The target was the GTP-dependent dephospho-CoA kinase of Methanocella arvoryzae.

Target sequence: MIYKLTPALRDDLKTPFGTLYPGKGESCLAKVVKALDKPPKIISIGDVTTFYLIKAGVVPDMCLVDDQTMRLPVDHEVRKGTSHHTFKELRVSNPAGVVTQALMDLIKDNMSSTEPVRIFVDGEEDLAVIPACLYAPIGSAVIYGQPNEGVVVVRVTEEKRKETKALLDKMERVDE

Starting minibinder sequence: MSLEEKVRRLRELARGDPYLTEFLDVIVAAGKVAKYARLIDRMLADPEARREHSEWLRGYPLFFEANARL

Modelled complex:
């Protein structure tokens, strides 16, 4: 099973799916951390978002990264800080413009993990916001980068979960 | 071995390391020990894992503030 992005969904996804916090880098994520109120789970999507969240003092319970932006010009200490010893490391393939059943299942099956999980995505991870909001406990925070604008925080509420299910239902399902 | 006993033993192994000591204090006080159970196991078994985590904490000092607050 593969869920494909349709033209109708493309327009819906151009707006932030949650609250936009304008800004860049470490100071932007520090604002996000101050806004959080003990969420049951913190899920970060994207390498830059994950790196700066950790730098702001928060290890996400789950992060999804493609490993491309980890090649920083500074030394190996920075690279170790983004992929290191606090994470259980997992791997999945997910082509652009889709959510594979493998990605859906990996997020679902590891959402209850008590230890932090790092999922390396061979492909693109940005649509992982859908399974993250579908399977994260109510009250959780799903955090992703909005290019050139800042960071979006999605608070997983009952209403947001209904919105997420509606998004998934609008995706084109292709049998595998 | 219980997770509480693992923390106690790791405190003994971490004597003289203020970063690892504060890490254990903070995660116990914040109720976050289970989140780090795999890391605690690694640090119990491997002195290099202790050194690596201590060095990481030194490079990411906001960890203590954020996790004491949250």
């Amino acid at each position: 099973m593969i869920y494909k992005l349709t033209p109708a969904l493309r327009d819906d996804l151009k707006t932030p799916f949650g609250t936009l916090y304008p800004g860049k880098g470490e100071s932007c994520l520090a604002k996000v951390v101050k806004a959080l109120d003990k969420p049951p789970k913190i899920i970060s999507i994207g390498d830059v978002t994950t790196f700066y969240l950790i730098k702001a003092g928060v290890v996400p319970d789950m992060c999804l990264v493609d490993d491309q932006t980890m090649r920083l010009p500074v030394d190996h200490e920075v690279r170790k800080g983004t992929s290191h010893h606090t994470f259980k490391e997992l791997r999945v393939s997910n082509p652009a413009g889709v959510v594979t059943q493998a990605l859906m299942d990996l997020i679902k099956d590891n959402m209850s993990s008590t230890e932090p999980v790092r999922i390396f995505v061979d492909g693109e991870e940005d649509l992982a916001v859908i399974p993250a909001c579908l399977y994260a406990p109510i009250g959780s925070a799903v955090i992703y980068g909005q290019p050139n604008e800042g960071v979006v925080v999605v608070r997983v509420t009952e209403e947001k979960r209904k919105e997420t299910k509606a998004l998934l239902d609008k995706m084109e399902r292709v049998d595998e | 071995m219980s997770l509480e006993e693992k923390v106690r033993r790791l405190r003994e192994l971490a004597r003289g390391d203020p970063y690892l000591t504060e890490f254990l204090d903070v995660i116990v006080a914040a109720g976050k020990v289970a989140k780090y159970a795999r890391l605690i196991d690694r640090m119990l078994a491997d002195p290099e894992a202790r050194r690596e985590h201590s060095e990481w904490l030194r490079g990411y000092p906001l960890f203590f503030e954020a996790n004491a607050r949250l």

All structures and effects on binding described here were predicted computationally, not measured.

The first candidate changed the binder at L39→A in helix 3 and L62→N in helix 5. Swapped into the starting design, the pair left predicted binding about the same. Neither design could be placed reliably on the target, so there were no contacts to compare. The starting design remained the running best.

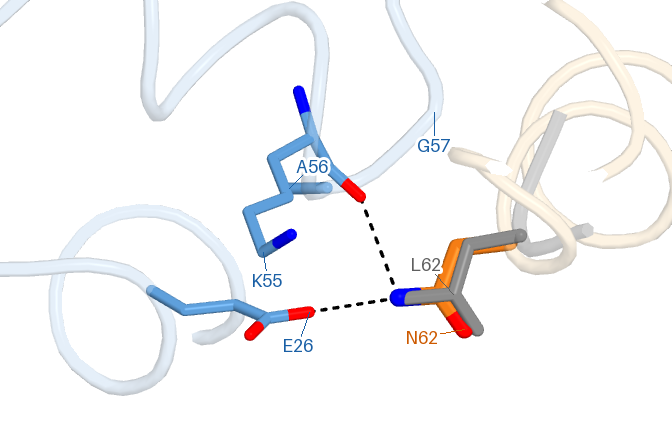
L62→N with target E26, K55, A56 and G57, showing the old side chain in gray, the new one in orange and target residues in blue. These views use one predicted model apiece and draw its polar contacts as dashes; the text goes by what most predictions agree on, which may be fewer bonds.

For predicted binding, F63→L with R69→G, both in helix 5, was detrimental. The changes removed an aromatic ring and a positive charge, and glycine tends to destabilize helices, but without a dependable complex the cause stayed unknown.

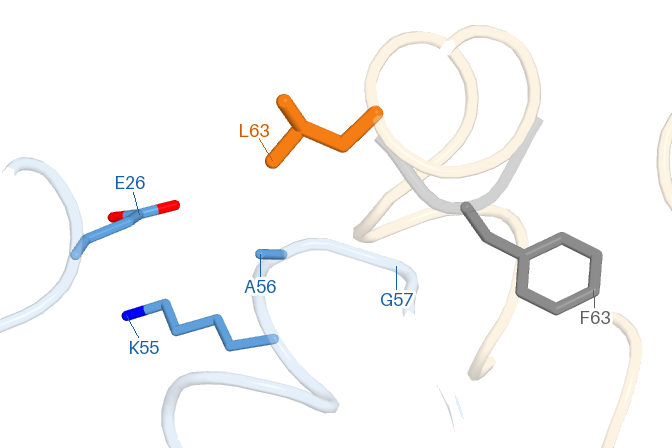
F63→L with target E26, K55, A56 and G57, the old binder overlaid on the new pose.

The computed effect on binding of Y60→F, in the loop before helix 5, was unfavorable. Only a hydroxyl was removed, and the binder's position was too uncertain to assign that group a partner.

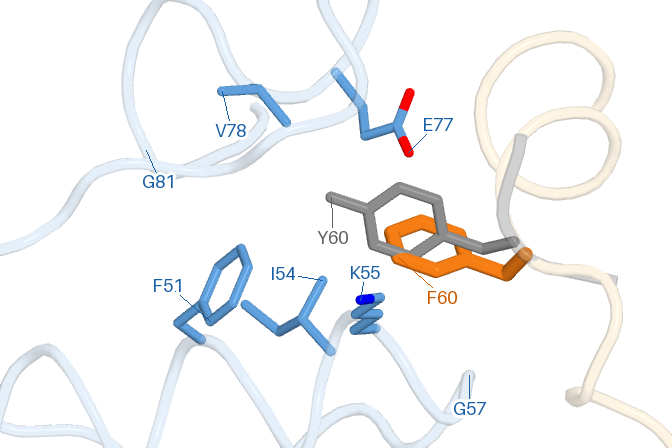
Y60→F with target residues including F51, I54, K55 and G57.

Predicted affinity was compromised by W56→T in helix 4. A large aromatic side chain gave way to a small, polar one, although no trustworthy contacts linked this to the decline.

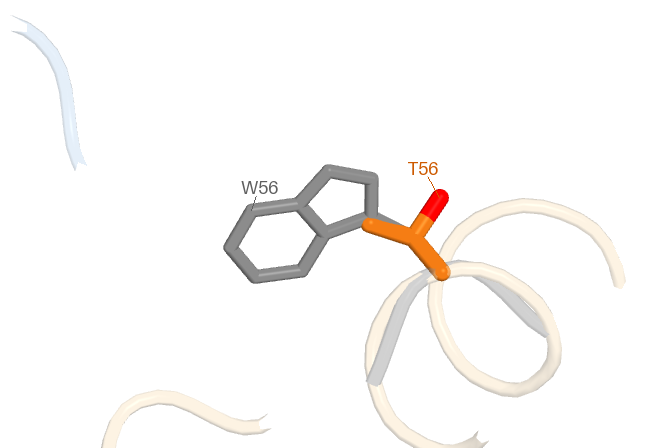
W56→T, with the old binder overlaid on the new pose.

Introduced together, A34→T in helix 3 and L62→S, A66→V and R69→I in helix 5 impaired modelled binding. Three of the new residues were β-branched, a shape that helices generally disfavor, but the placement remained unresolved and no single change could be blamed.

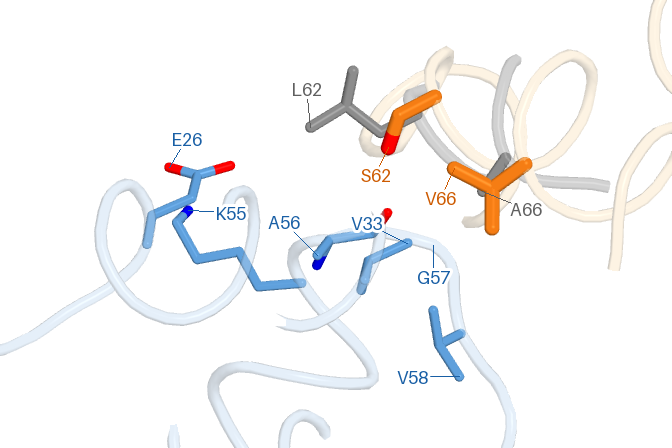
A66→V and L62→S with target residues including V33, K55, A56 and G57.

The next candidate combined Y36→F in helix 3 with E52→S, E55→M and W56→N in helix 4, and was detrimental to predicted binding. Both candidates lacking binder W56 had thus fared worse, suggesting a role for tryptophan, though neither gave a reliable interface.

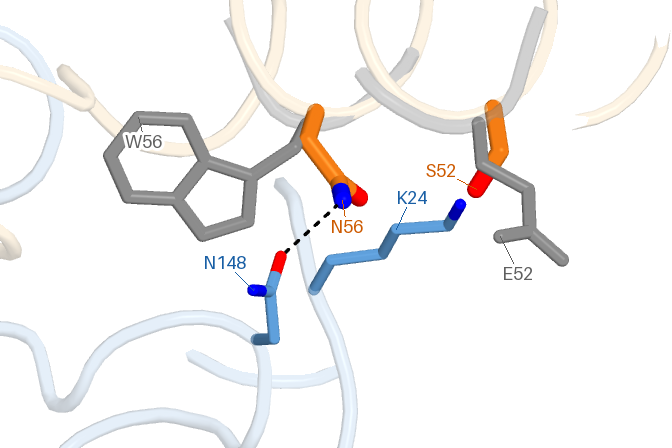
W56→N and E52→S with target K24 and N148, the old binder overlaid on the new pose.

N67→Y in helix 5 had an unfavorable effect on computed binding. It replaced a compact amide with a bulky ring, but the uncertain complex offered no explanation.

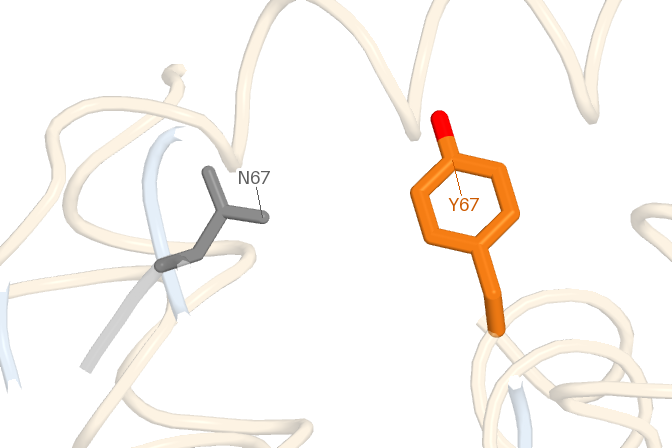
N67→Y, with the old binder overlaid on the new pose.

With R69→K in helix 5, expected affinity was essentially unaltered. The positive charge was conserved, the binder still had no settled position, and the starting design stayed the running best.

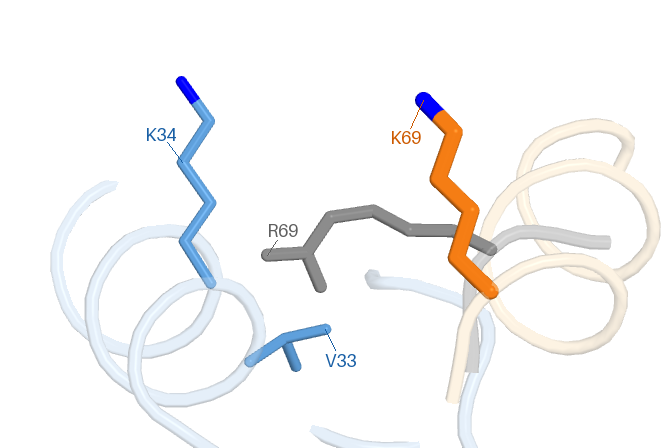
R69→K with target V33 and K34.

Swapped into the running best, L62→A in helix 5 boosted predicted binding and was carried forward. The binder now took up a well-defined position, with its A62 resting against target A56. A small nonpolar side chain may have let helix 5 approach the target closely where leucine was too bulky. The polar asparagine and serine had produced no such placement, although both had come with other changes.

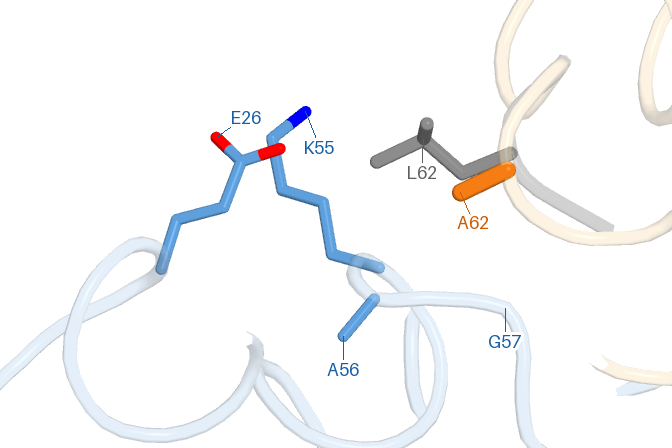
L62→A with target E26, K55, A56 and G57.

For modelled binding, the combination of A30→N (helix 2), A45→R (helix 3), Y60→H (loop) and A68→E (helix 5) was detrimental. Binder Y60 had lain against target I54 and K55, whereas H60 met only K55. The other changed positions made no consistent contact before or after. Elsewhere, binder K35 lost its salt bridge to target D61, and binder R42 its hydrogen bond to the backbone of target H85. Binder Y36 moved from target T86 to V59 and H85, while binder K35 also reached V59. The lost polar links may have outweighed this new packing.

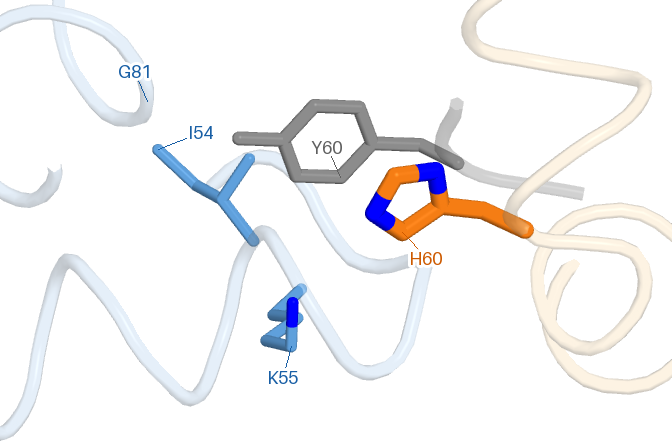
Y60→H with target I54, K55 and G81.

The predicted effect of R42→K, in helix 3, on binding was negligible, and the change was not kept. Lysine preserved the hydrogen bond to the backbone of target H85 but gave up arginine's packing and further hydrogen bonding with that residue. A new hydrogen bond from binder H53 to target H84 may have compensated.

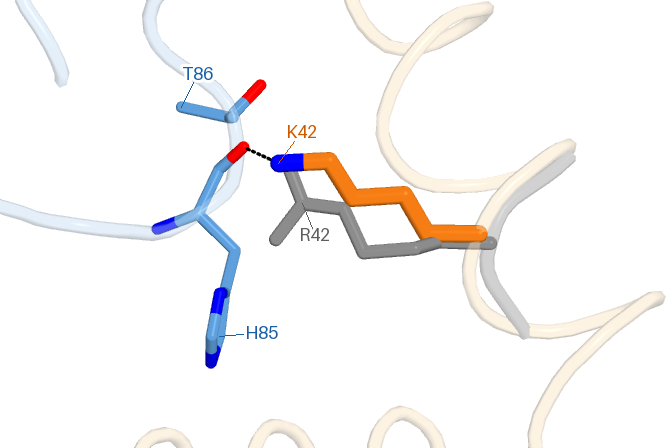
R42→K with target H85 and T86.

Computed affinity with R38→H in helix 3 was about the same, so the running best stood. Binder R38 had packed against target K88 and E115 and formed a salt bridge with the latter. Histidine still lay against E115 and made a backbone hydrogen bond to it. Binder E52 and W56 gained contacts with target H84 and T82, respectively, perhaps offsetting those that binder Y36 and R42 lost with target T86 and H85.

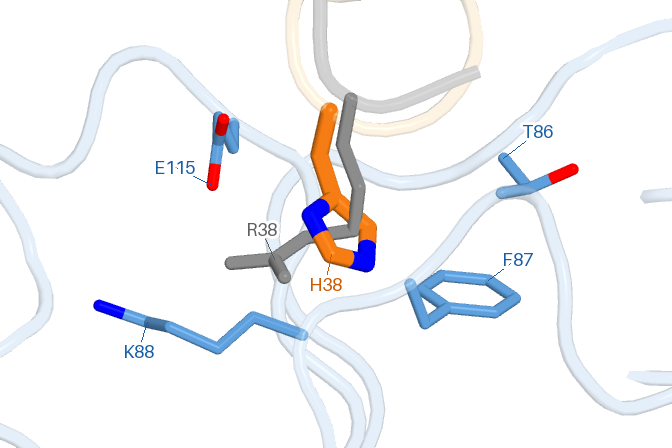
R38→H with target T86, F87, K88 and E115.

Placed in the running best, V26→F (helix 2), R38→H (helix 3), A49→L (helix 4) and A66→L (helix 5) severely impaired predicted binding. The binder no longer had a reliable position. Its V26 and A49 had made no stable target contact, and R38→H alone had been neutral. Binder A66 had sat against target G57, so crowding by leucine was a plausible cause, though it was not tested separately.

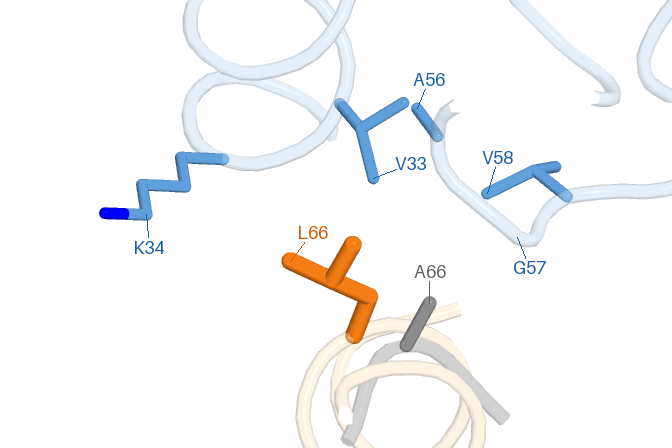
A66→L with target V33, K34, A56, G57 and V58.

For expected binding, V7→L (helix 1), L39→A (helix 3), Y60→N (loop) and L70→I (C-terminus) were together highly detrimental. The complex again became ill-defined. Binder V7 had lacked a steady partner, but L39 had contacted target H85, Y60 target I54 and K55, and L70 target L36. Shrinking or reshaping these side chains at once probably removed too much packing.

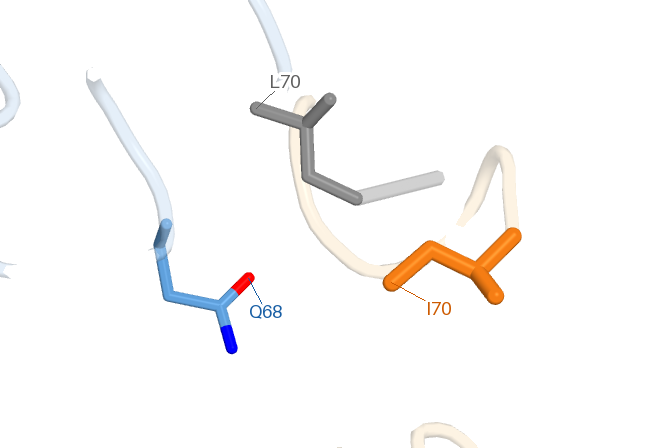
L70→I with target Q68, the old binder overlaid on the new pose.

The joint effect of T21→N (helix 2), R38→H and R42→K (helix 3) and Y60→H (loop) on predicted binding was favorable, and all four entered the running best. Binder position 21 made no persistent contact in either form. Binder H38 stayed against target E115, without the salt bridge or the contact with target K88. Binder K42 held target H85 only through its backbone hydrogen bond, and binder H60 touched target I54 but no longer K55. These sparser contacts did not explain the gain. Because R38→H and R42→K had each been neutral, and Y60→H had appeared in a poorer candidate, the benefit may have depended on the combination.

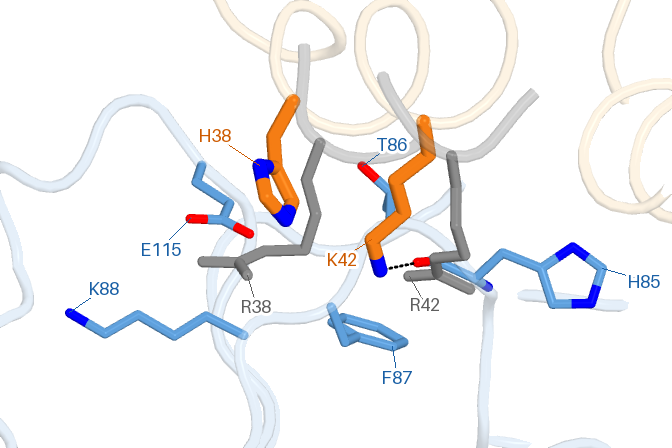
R38→H and R42→K with target H85, T86, F87, K88 and E115.

With E52→S in helix 4 and A66→T in helix 5, modelled affinity improved, and this candidate became the running best. Binder T66 retained alanine's contact with target G57 and added a hydrogen bond to the backbone of target A56. Binder S52 only grazed target H85, against which glutamate had packed. Threonine may have suited this site by being compact while offering a hydroxyl, which the valine and leucine tried earlier lacked. Its contribution was not separated from that of serine.

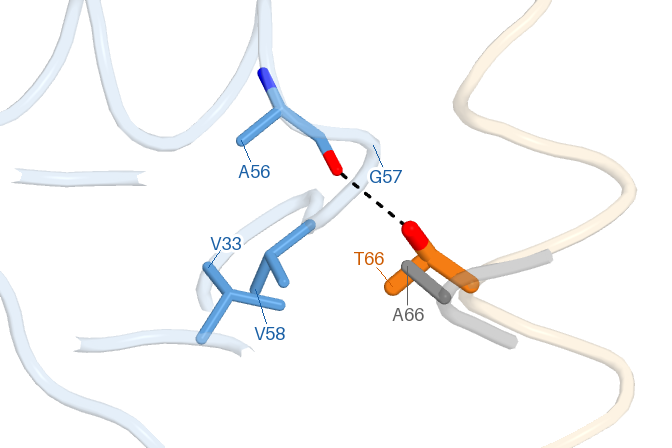
A66→T with target V33, A56, G57 and V58.

Swapped into the running best, D25→N (helix 2), H38→R (helix 3), S52→E (helix 4) and T66→A (helix 5) greatly impaired predicted binding. Binder A66 lost the hydrogen bond to target A56. Binder R38 exchanged histidine's hydrogen bond to target E115 for one to the backbone of target F87, while packing against K88 and E115. Binder E52 again leaned on target H85, and position 25 had no steady partner. Added packing by binder K42, A49 and H60 against target H84, H85 and K55, respectively, did not rescue the candidate. The lost hydrogen bonds may have mattered, but they did not fully explain so large a drop, since an earlier running best had contained R38, E52 and A66.

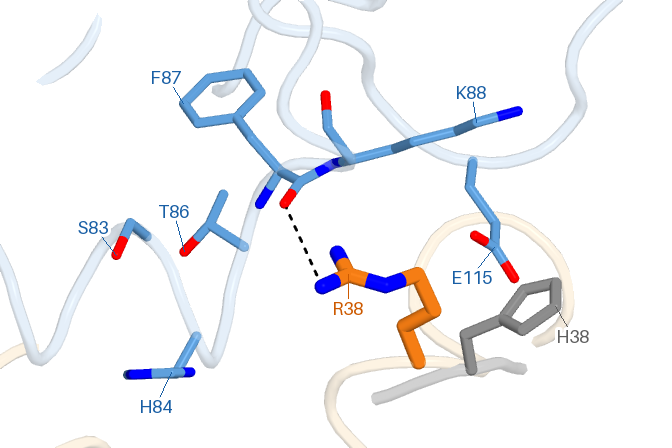
H38→R with target residues including T86, F87, K88 and E115.

The best design overall carried T21→N, R38→H, R42→K, E52→S, Y60→H, L62→A and A66→T. It had a confidently modelled interface and was predicted to bind far better than the starting design.

Final sequence: MSLEEKVRRLRELARGDPYLNEFLDVIVAAGKVAKYAHLIDKMLADPEARRSHSEWLRGHPAFFETNARL

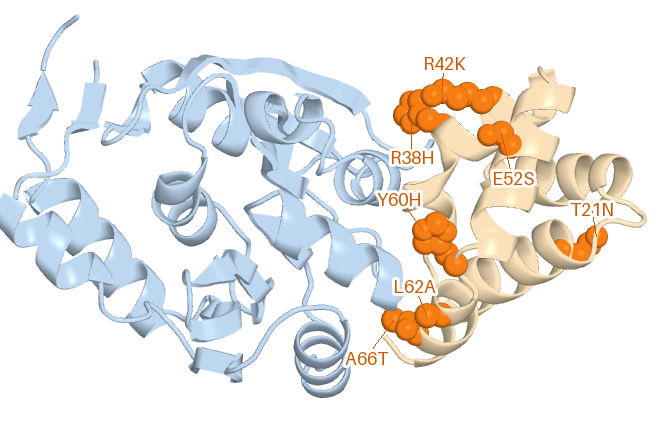
The whole final complex, with the target in pale blue, the binder in pale orange and side chains that differ from the start as orange spheres.

The predictions favored a binder whose helix 5 lay close against target A56 and G57, with a small nonpolar residue at position 62 and a compact hydrogen-bonding one at 66. Only A62 was shown to help on its own. Around these positions, polar side chains engaged the target backbone: binder N67 at target G57, and binder R69 at target V33 and L36. The hydrophobic binder residues F63 and L70 covered target V59 and L36, while the rings of binder W56 and H60 met target I54, with W56 also reaching target H84.

Along helix 3, the favored design paired a positive K35 with target D61 and set Y36 and L39 against target T86 and H85. Hydrogen-bonding side chains at binder positions 38 and 42 engaged target E115 and the H85 backbone, although histidine and lysine there were favored only as part of a combination. The predictions argued against leucine at binder position 62 and, in the starting design, against W56→T, Y60→F and N67→Y. On the less direct evidence of combined changes, they also disfavored bulk at position 66 and trimming the packing side chains at 39 and 60.